An arginine on a loop, offering both a positive charge and a long stem to pack against, marks one side of the binding site on this 2'-5' RNA ligase family protein from Taibaiella. Across from it, a proline-bearing loop adjoins strands carrying leucine, phenylalanine and tryptophan. The binder is a helical minibinder of 81 residues. All structures and binding effects here are computed, and only experiments could confirm them.

Target sequence: MEALYLVAILPPEPVDMQIRQFKQEFAERFPTFKSATVLPHITLIPPFKEDSGSAGFLVHDLTELCSDCPPFLLTLSGFQHFGSHTIYASVGETIALSRLFSNLARGSAHPHMTIGYRNKNRKAFPLAWQAFENRPFEATFAVTSYWLLRFEHSGWQPFREIPLLKAS

Starting binder: GYGLSDAQFDDTVSLVEEADPTKDFESATKLTRKIGRRFAARRLAAGGRKLSKAEREEIVADVPNPHVRSVLLFAMSVAQQ

This is the structural model for those sequences.
């Protein structure tokens, strides 16, 4: 049986709640976007298909790939956008985050925390962006693990946690 | 095309955008529909039977992004359940 997976960083509380509140505001105010009630996450590996019976091997491989990645601090700071279709909270670049991406073979990633996407009306974009362009938002949290998510009827669900271990 | 519900089709377009953030709504929708038309045509030619894994992979063989291919293969799998 085939399953669809995604690898991501999940923010802890209270950051999870803060992002969910931005998503809710987005859903109420800017209906041409899909603001998704999807759990807040920062994608490390985009969606990929795998046989569901191979989940144990997948978790083992992910654990080994990042066995030398210690926990680190991640910062969200303000908002940015992709074109006229996506608005997101910006992720601060750090050596530790870049190392994690590199170990997962993701050399040219653009990490982001989406709050609204799939805008169906480009003329509605300036209003949405005006609401967020200069909106103050700062958050910092410890990344002590990352997650294998599985796509279910209700969207992406946490499936397996992969802890970041201290390296010598 | 696929025989998916409207909600399942909408989810597939969202997953294509997540798989390739360079695609906007229209580009992701257009690709999803194109593959859906290929899938429907191939099933019709096969008398409505379920397509094999190899047949479904042929339908997406010209899609360069492997994550987008995975999403579209997953959508075809769901459509055949």
């Amino acid at each position: 049986m085939e399953a669809l997976y995604l690898v991501a960083i999940l923010p802890p509380e209270p950051v999870d709640m803060q992002i969910r509140q931005f998503k809710q505001e987005f859903a109420e105010r800017f209906p041409t976007f899909k603001s998704a009630t999807v759990l807040p996450h920062i994608t490390l590996i985009p969606p990929f298909k795998e046989d569901s019976g191979s989940a144990g091997f997948l978790v083992h491989d992910l654990t080994e790939l990042c066995s030398d990645c210690p926990p680190f601090l991640l910062t969200l700071s303000g908002f940015q956008h992709f074109g006229s279709h996506t608005i997101y909270a910006s992720v601060g670049e750090t050596i530790a985050l870049s190392r994690l991406f590199s170990n997962l073979a993701r050399g040219s990633a653009h990490p982001h925390m989406t709050i609204g996407y799939r805008n169906k009306n480009r003329k509605a974009f300036p209003l949405a962006w005006q609401a967020f362009e200069n909106r103050p938002f700062e958050a910092t949290f410890a990344v002590t693990s990352y997650w294998l998510l599985r796509f279910e009827h209700s969207g992406w669900q946490p499936f397996r946690e992969i802890p970041l271990l201290k390296a010598s | 095309g696929y025989g998916l519900s409207d909600a399942q089709f909408d989810d597939t377009v969202s997953l294509v955008e997540e798989a390739d953030p360079t695609k906007d709504f229209e580009s992701a929708t257009k690709l999803t529909r194109k593959i859906g038309r290929r899938f429907a045509a191939r099933r019709l030619a096969a008398g409505g039977r379920k397509l094999s894994k190899a047949e479904r992979e042929e339908i997406v063989a010209d899609v360069p992004n492997p994550h987008v291919r995975s999403v579209l293969l997953f959508a075809m799998s769901v459509a055949q359940q």

That arginine is the target's Arg118. The binder's first helix runs past it, while the fourth lies against the target's Pro46, Pro47 and Lys49. Each variant alters the running best, initially the starting binder, and is compared with it.

The first variant is Leu73→Gln, in the fourth helix, where leucine rests against the target's Lys49. Computed binding stays level. Glutamine leans on the same lysine, which suggests that this contact does not require a hydrophobic partner. Leucine stays.

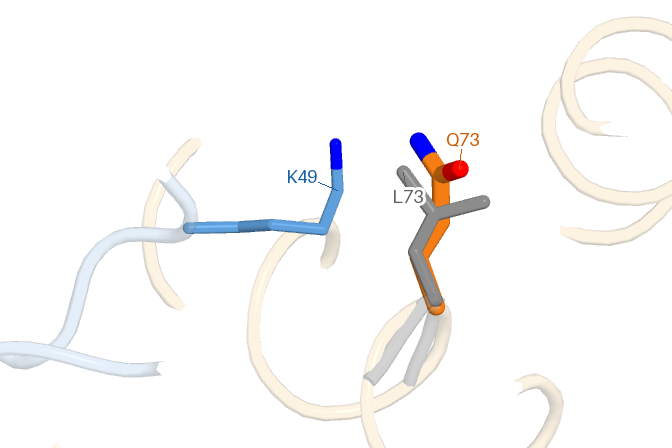
Leu73→Gln beside Lys49, with the old side chain gray, the new one orange and target residues blue. Here and below, any dashes link polar atoms that lie close in one sampled model; the text counts only contacts that most of the models share.

Asp10→Gln and Glu18→Phe come together in the first helix. Asp10 forms salt bridges with the target's Lys34 and Arg118, plus a backbone hydrogen bond to the latter. Glu18 hydrogen-bonds to the target's His41 and Trp156 and packs against Leu6, Pro47 and Trp156.

Computed binding goes down. Gln10 finds no lasting partner, while Phe18 touches all of the glutamate's neighbors and the target's Val38, but without hydrogen bonds. The lost polar contacts probably outweigh the added packing, though neither substitution can be blamed alone.

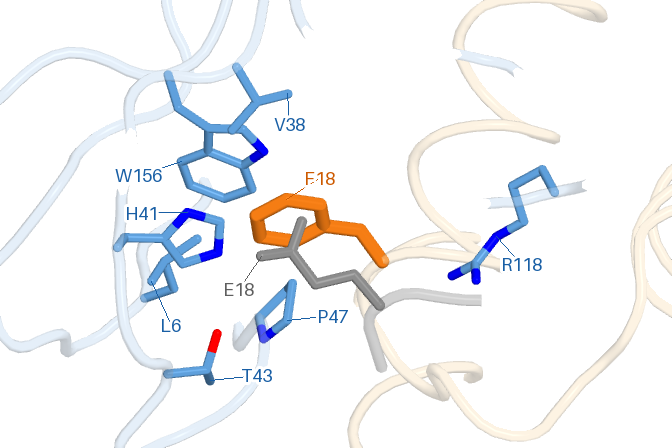
Glu18→Phe among the target's Leu6, Val38, His41, Pro47 and Trp156.

His67→Phe replaces a fourth-helix histidine that lies against the target's Pro46 and Pro47 and hydrogen-bonds to their backbone. The result is a drop in computed binding. Phenylalanine packs against the target's Ile45 and Pro46, but its ring cannot donate a hydrogen bond, which may be a cost in this design.

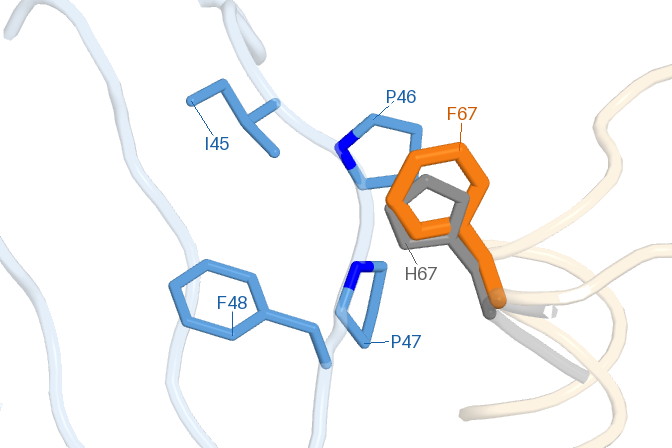
His67→Phe near the target's Ile45, Pro46 and Pro47.

Val13→Tyr enlarges a first-helix residue that touches the target's Arg118. Computed binding falls. Tyrosine keeps that contact and adds a hydrogen bond to the arginine, but the binder's Glu18 loses the target's Trp156 and its Asp11 loses Phe151. The larger ring may shift the helix, so that a local gain is paid for elsewhere.

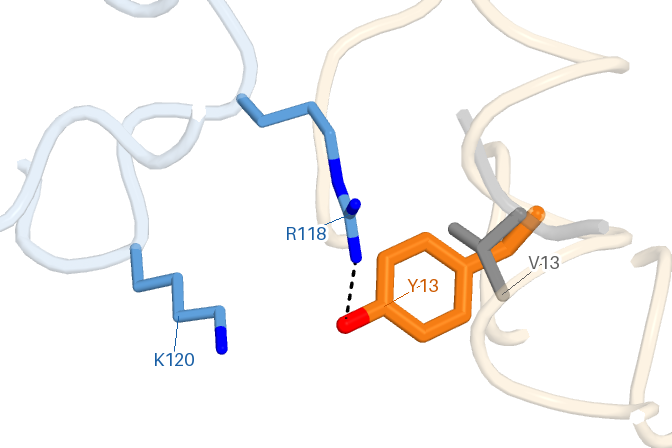
Val13→Tyr with the target's Arg118 and Lys120.

Asp10→Glu and Glu18→Ile lengthen the acid that bridges the target's Lys34 and Arg118 and replace the one bonded to His41 and Trp156. With this pair, computed binding goes down. Glu10 retains only the Arg118 salt bridge, and Ile18 only the contact with the target's Pro47. Either loss could be responsible, and preserving the charge at position 10 does not preserve all its contacts here.

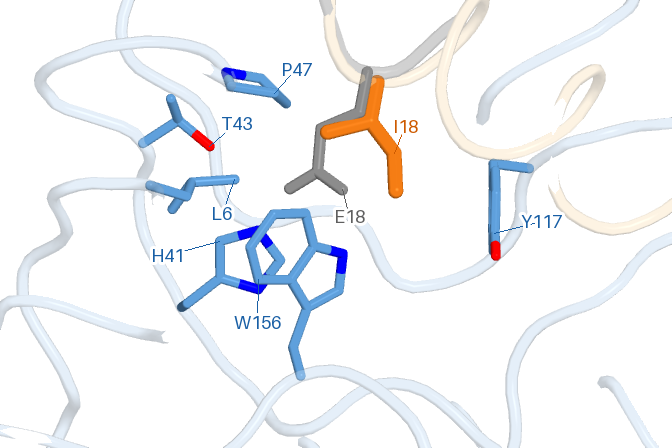
Glu18→Ile with the target's Leu6, His41, Pro47 and Trp156.

Glu18→Leu and His67→Leu change both the partner of the target's His41 and Trp156 and the partner of its Pro46–Pro47 backbone. Computed binding drops steeply. The complex has no reliable predicted arrangement, so the leucines' contacts cannot be read. Removing hydrogen bonds from both helices at once may leave too little to fix the binder's position.

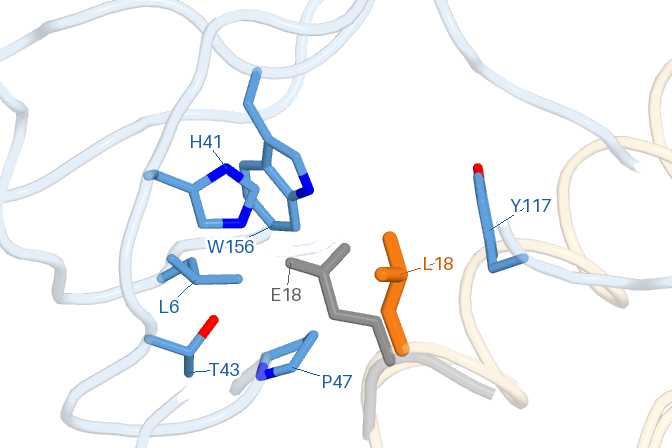
Glu18→Leu near the target's His41, Pro47 and Trp156, with the variant superimposed on the earlier design's pose.

Asp24→Phe sits in the loop after the first helix, where aspartate touches the target's His85. Computed binding goes down by a large margin. The binder settles into a different pose, in which phenylalanine has no consistent contact with the target. A bulky hydrophobic ring may suit this loop poorly, but the contacts alone do not explain so large an effect.

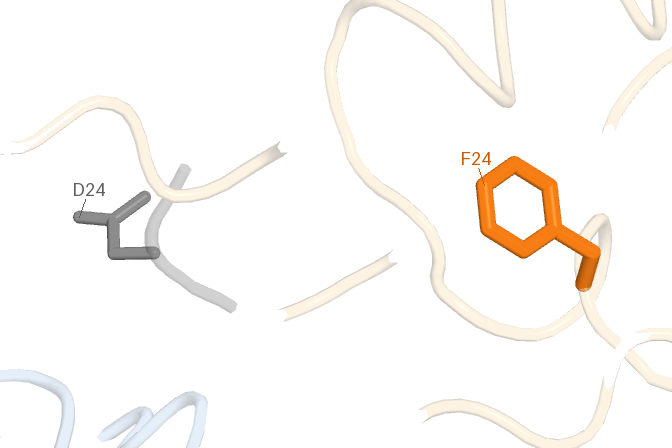
Asp24→Phe, with the old binder superimposed on the new pose and no target residue near enough to draw.

Glu17→Met changes a first-helix glutamate that packs against the target's Arg118 without a salt bridge. Computed binding goes up, and this variant becomes the running best. Methionine keeps the arginine contact and also reaches the target's His85. A flexible, nonpolar chain probably fits better between the two than an unpaired charge. The gain comes even though the binder's Asp10 loses the target's Lys34 and its Glu18 loses Pro47.

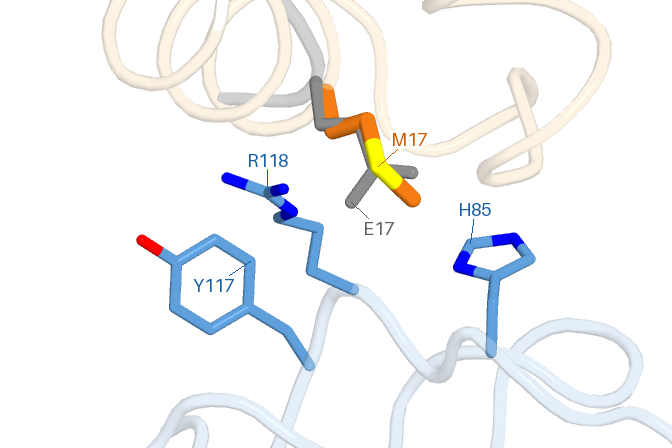
Glu17→Met with the target's His85, Tyr117 and Arg118.

On the Met17 design, Lys23→Tyr alters a loop residue that only grazes the target's His85. There is little change in computed binding. Tyr23 makes a backbone hydrogen bond with His85, and the binder's Asp10 regains the target's Lys34, yet these bring no clear benefit. Lysine is retained.

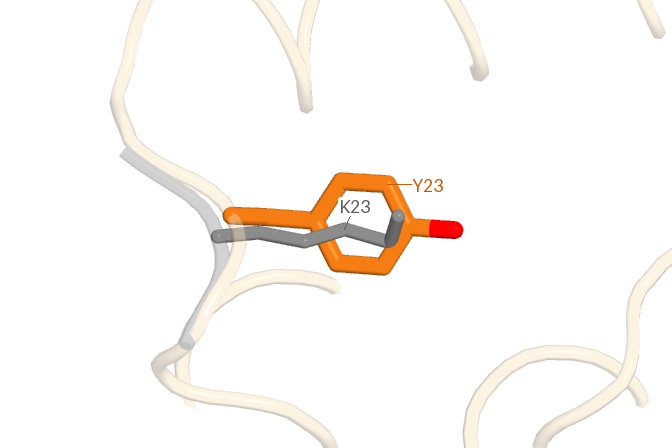
Lys23→Tyr, with no target residue close enough to be drawn.

Glu18→Asp and Phe74→Ile both shrink side chains. In the running best, Glu18 hydrogen-bonds to the target's Tyr117 and Trp156, while Phe74, in the fourth helix, covers the target's Glu2, Ala3, Leu4 and Phe151.

Computed binding goes down sharply. Asp18 keeps the Trp156 bond and touches Pro47 but loses Tyr117. Ile74 touches Glu2, Leu4 and Lys49 but loses Ala3 and Phe151. The binder's Asp10 also lets go of the target's Arg118. Shorter reach at either position could loosen the interface, and their effects cannot be separated.

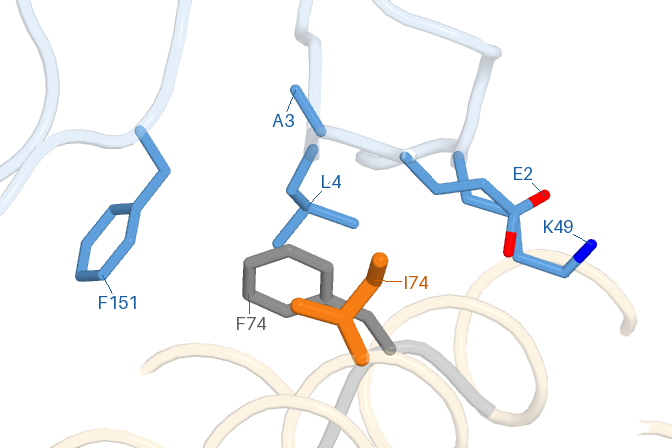
Phe74→Ile with the target's Glu2, Ala3, Leu4, Lys49 and Phe151.

Arg56→Leu lies in the third helix, where arginine has no persistent target contact. Computed binding holds steady. Leucine makes no such contact either, so the position appears to contribute little, and the substitution is not kept.

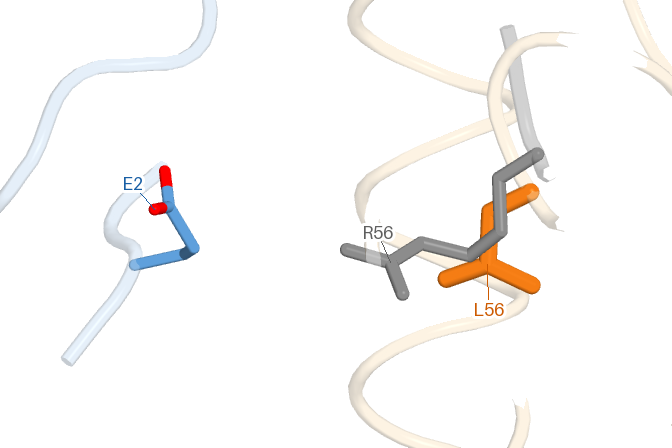
Arg56→Leu with the target's Glu2.

Asp24→Glu and Val71→Ile slightly extend the loop residue touching the target's His85 and the fourth-helix residue touching its Pro47. Computed binding is essentially unchanged, and neither is carried forward. Both keep their old partners. Glu24 also packs against the target's Ser84 and bonds to its backbone, and Ile71 reaches its Leu4, while the binder's Ala19 loses Pro47. These conservative changes seem to be tolerated together, although their extra contacts yield no net gain.

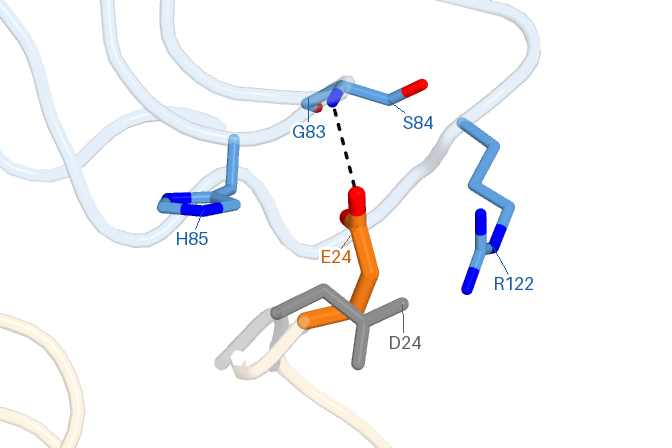
Asp24→Glu with the target's Gly83, Ser84, His85 and Arg122.

His67→Phe returns, now on the Met17 design, where histidine still packs against the target's Pro46 and Pro47 and bonds to their backbone. This time computed binding barely moves, and histidine stays. Phenylalanine again touches the target's Ile45 and Pro46, and now Arg106 as well. That added contact might offset the missing hydrogen bonds. The same substitution can evidently fare differently in slightly different designs.

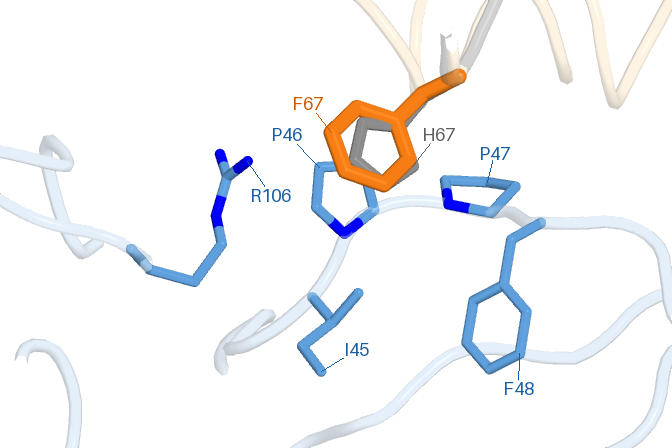
His67→Phe with the target's Ile45, Pro46, Pro47 and Arg106.

Ala7→Arg and Phe25→Glu pair a first-helix position that has no stable target contact with a second-helix ring resting on the target's Arg118 and Lys120. Computed binding goes up, and both substitutions join the running best.

Arg7 reaches the backbone of the target's His153 with a hydrogen bond. Glu25 forms a salt bridge with Arg118 while still packing against Lys120, and the binder's Asp10 recovers its bridge to the target's Lys34. An acid plausibly complements this positive loop better than an aromatic ring, but the credit belongs to the pair.

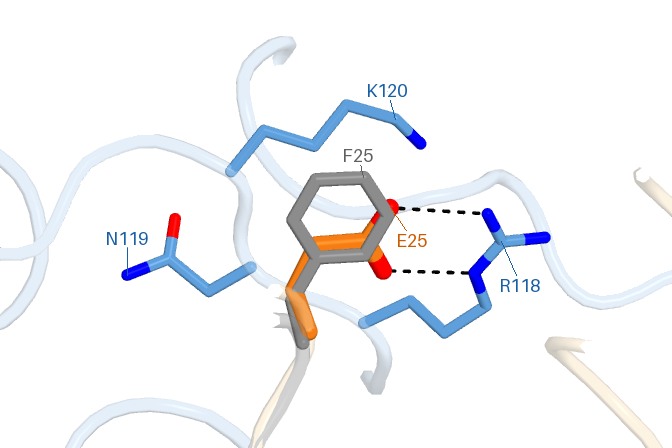
Phe25→Glu beside the target's Arg118, Asn119 and Lys120.

Leu73→Ile revisits the fourth-helix contact with the target's Lys49. Computed binding remains about the same, so leucine stays. Isoleucine packs against the lysine much as leucine and glutamine do, again suggesting a permissive position.

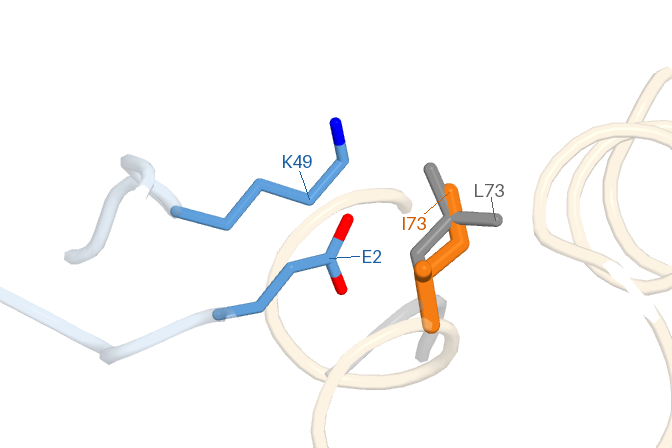
Leu73→Ile with the target's Glu2 and Lys49.

The best design overall carries Ala7→Arg, Glu17→Met and Phe25→Glu. Its interface is predicted with confidence, and its computed binding is higher than that of the starting binder.

Final binder: GYGLSDRQFDDTVSLVMEADPTKDEESATKLTRKIGRRFAARRLAAGGRKLSKAEREEIVADVPNPHVRSVLLFAMSVAQQ

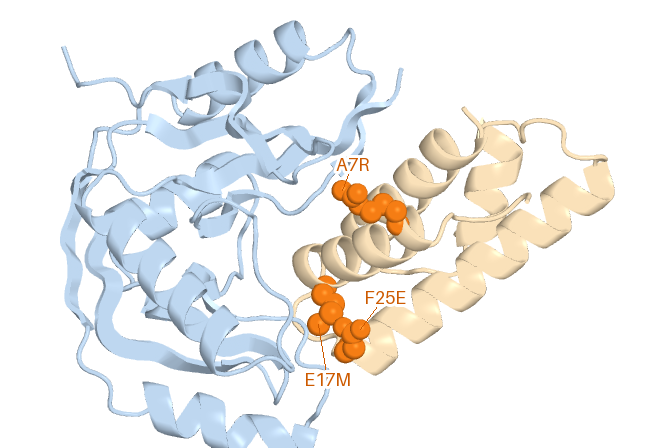
The final complex, with the target pale blue, the binder pale orange and side chains that differ from the start as orange spheres.

The predictions favor a binder that surrounds the target's Arg118 with both charge and packing. Acids at binder positions 10 and 25 supply salt bridges, compact Val13 rests against the arginine, and flexible, nonpolar Met17 spans it and the target's His85. Met17 is the only gain traced to a single substitution. Glu25 is favored together with Arg7, which reaches the target's His153 backbone.

Across the site, the predictions favor keeping Glu18 for its hydrogen bonds to the target's His41 and Trp156. Every variant replacing it lowers computed binding, although each also carries another substitution. The binder's Leu15 and Phe74 provide hydrophobic cover for the target's Leu4 and Phe151, and His67 remains the safer partner for the Pro46–Pro47 backbone. Binder positions 23, 56 and 73 look tolerant. The changes to avoid, on these predictions, are bulky aromatics at 13 or 24, shortening 18 and 74 together, and stripping the hydrogen-bonding side chains from both 18 and 67.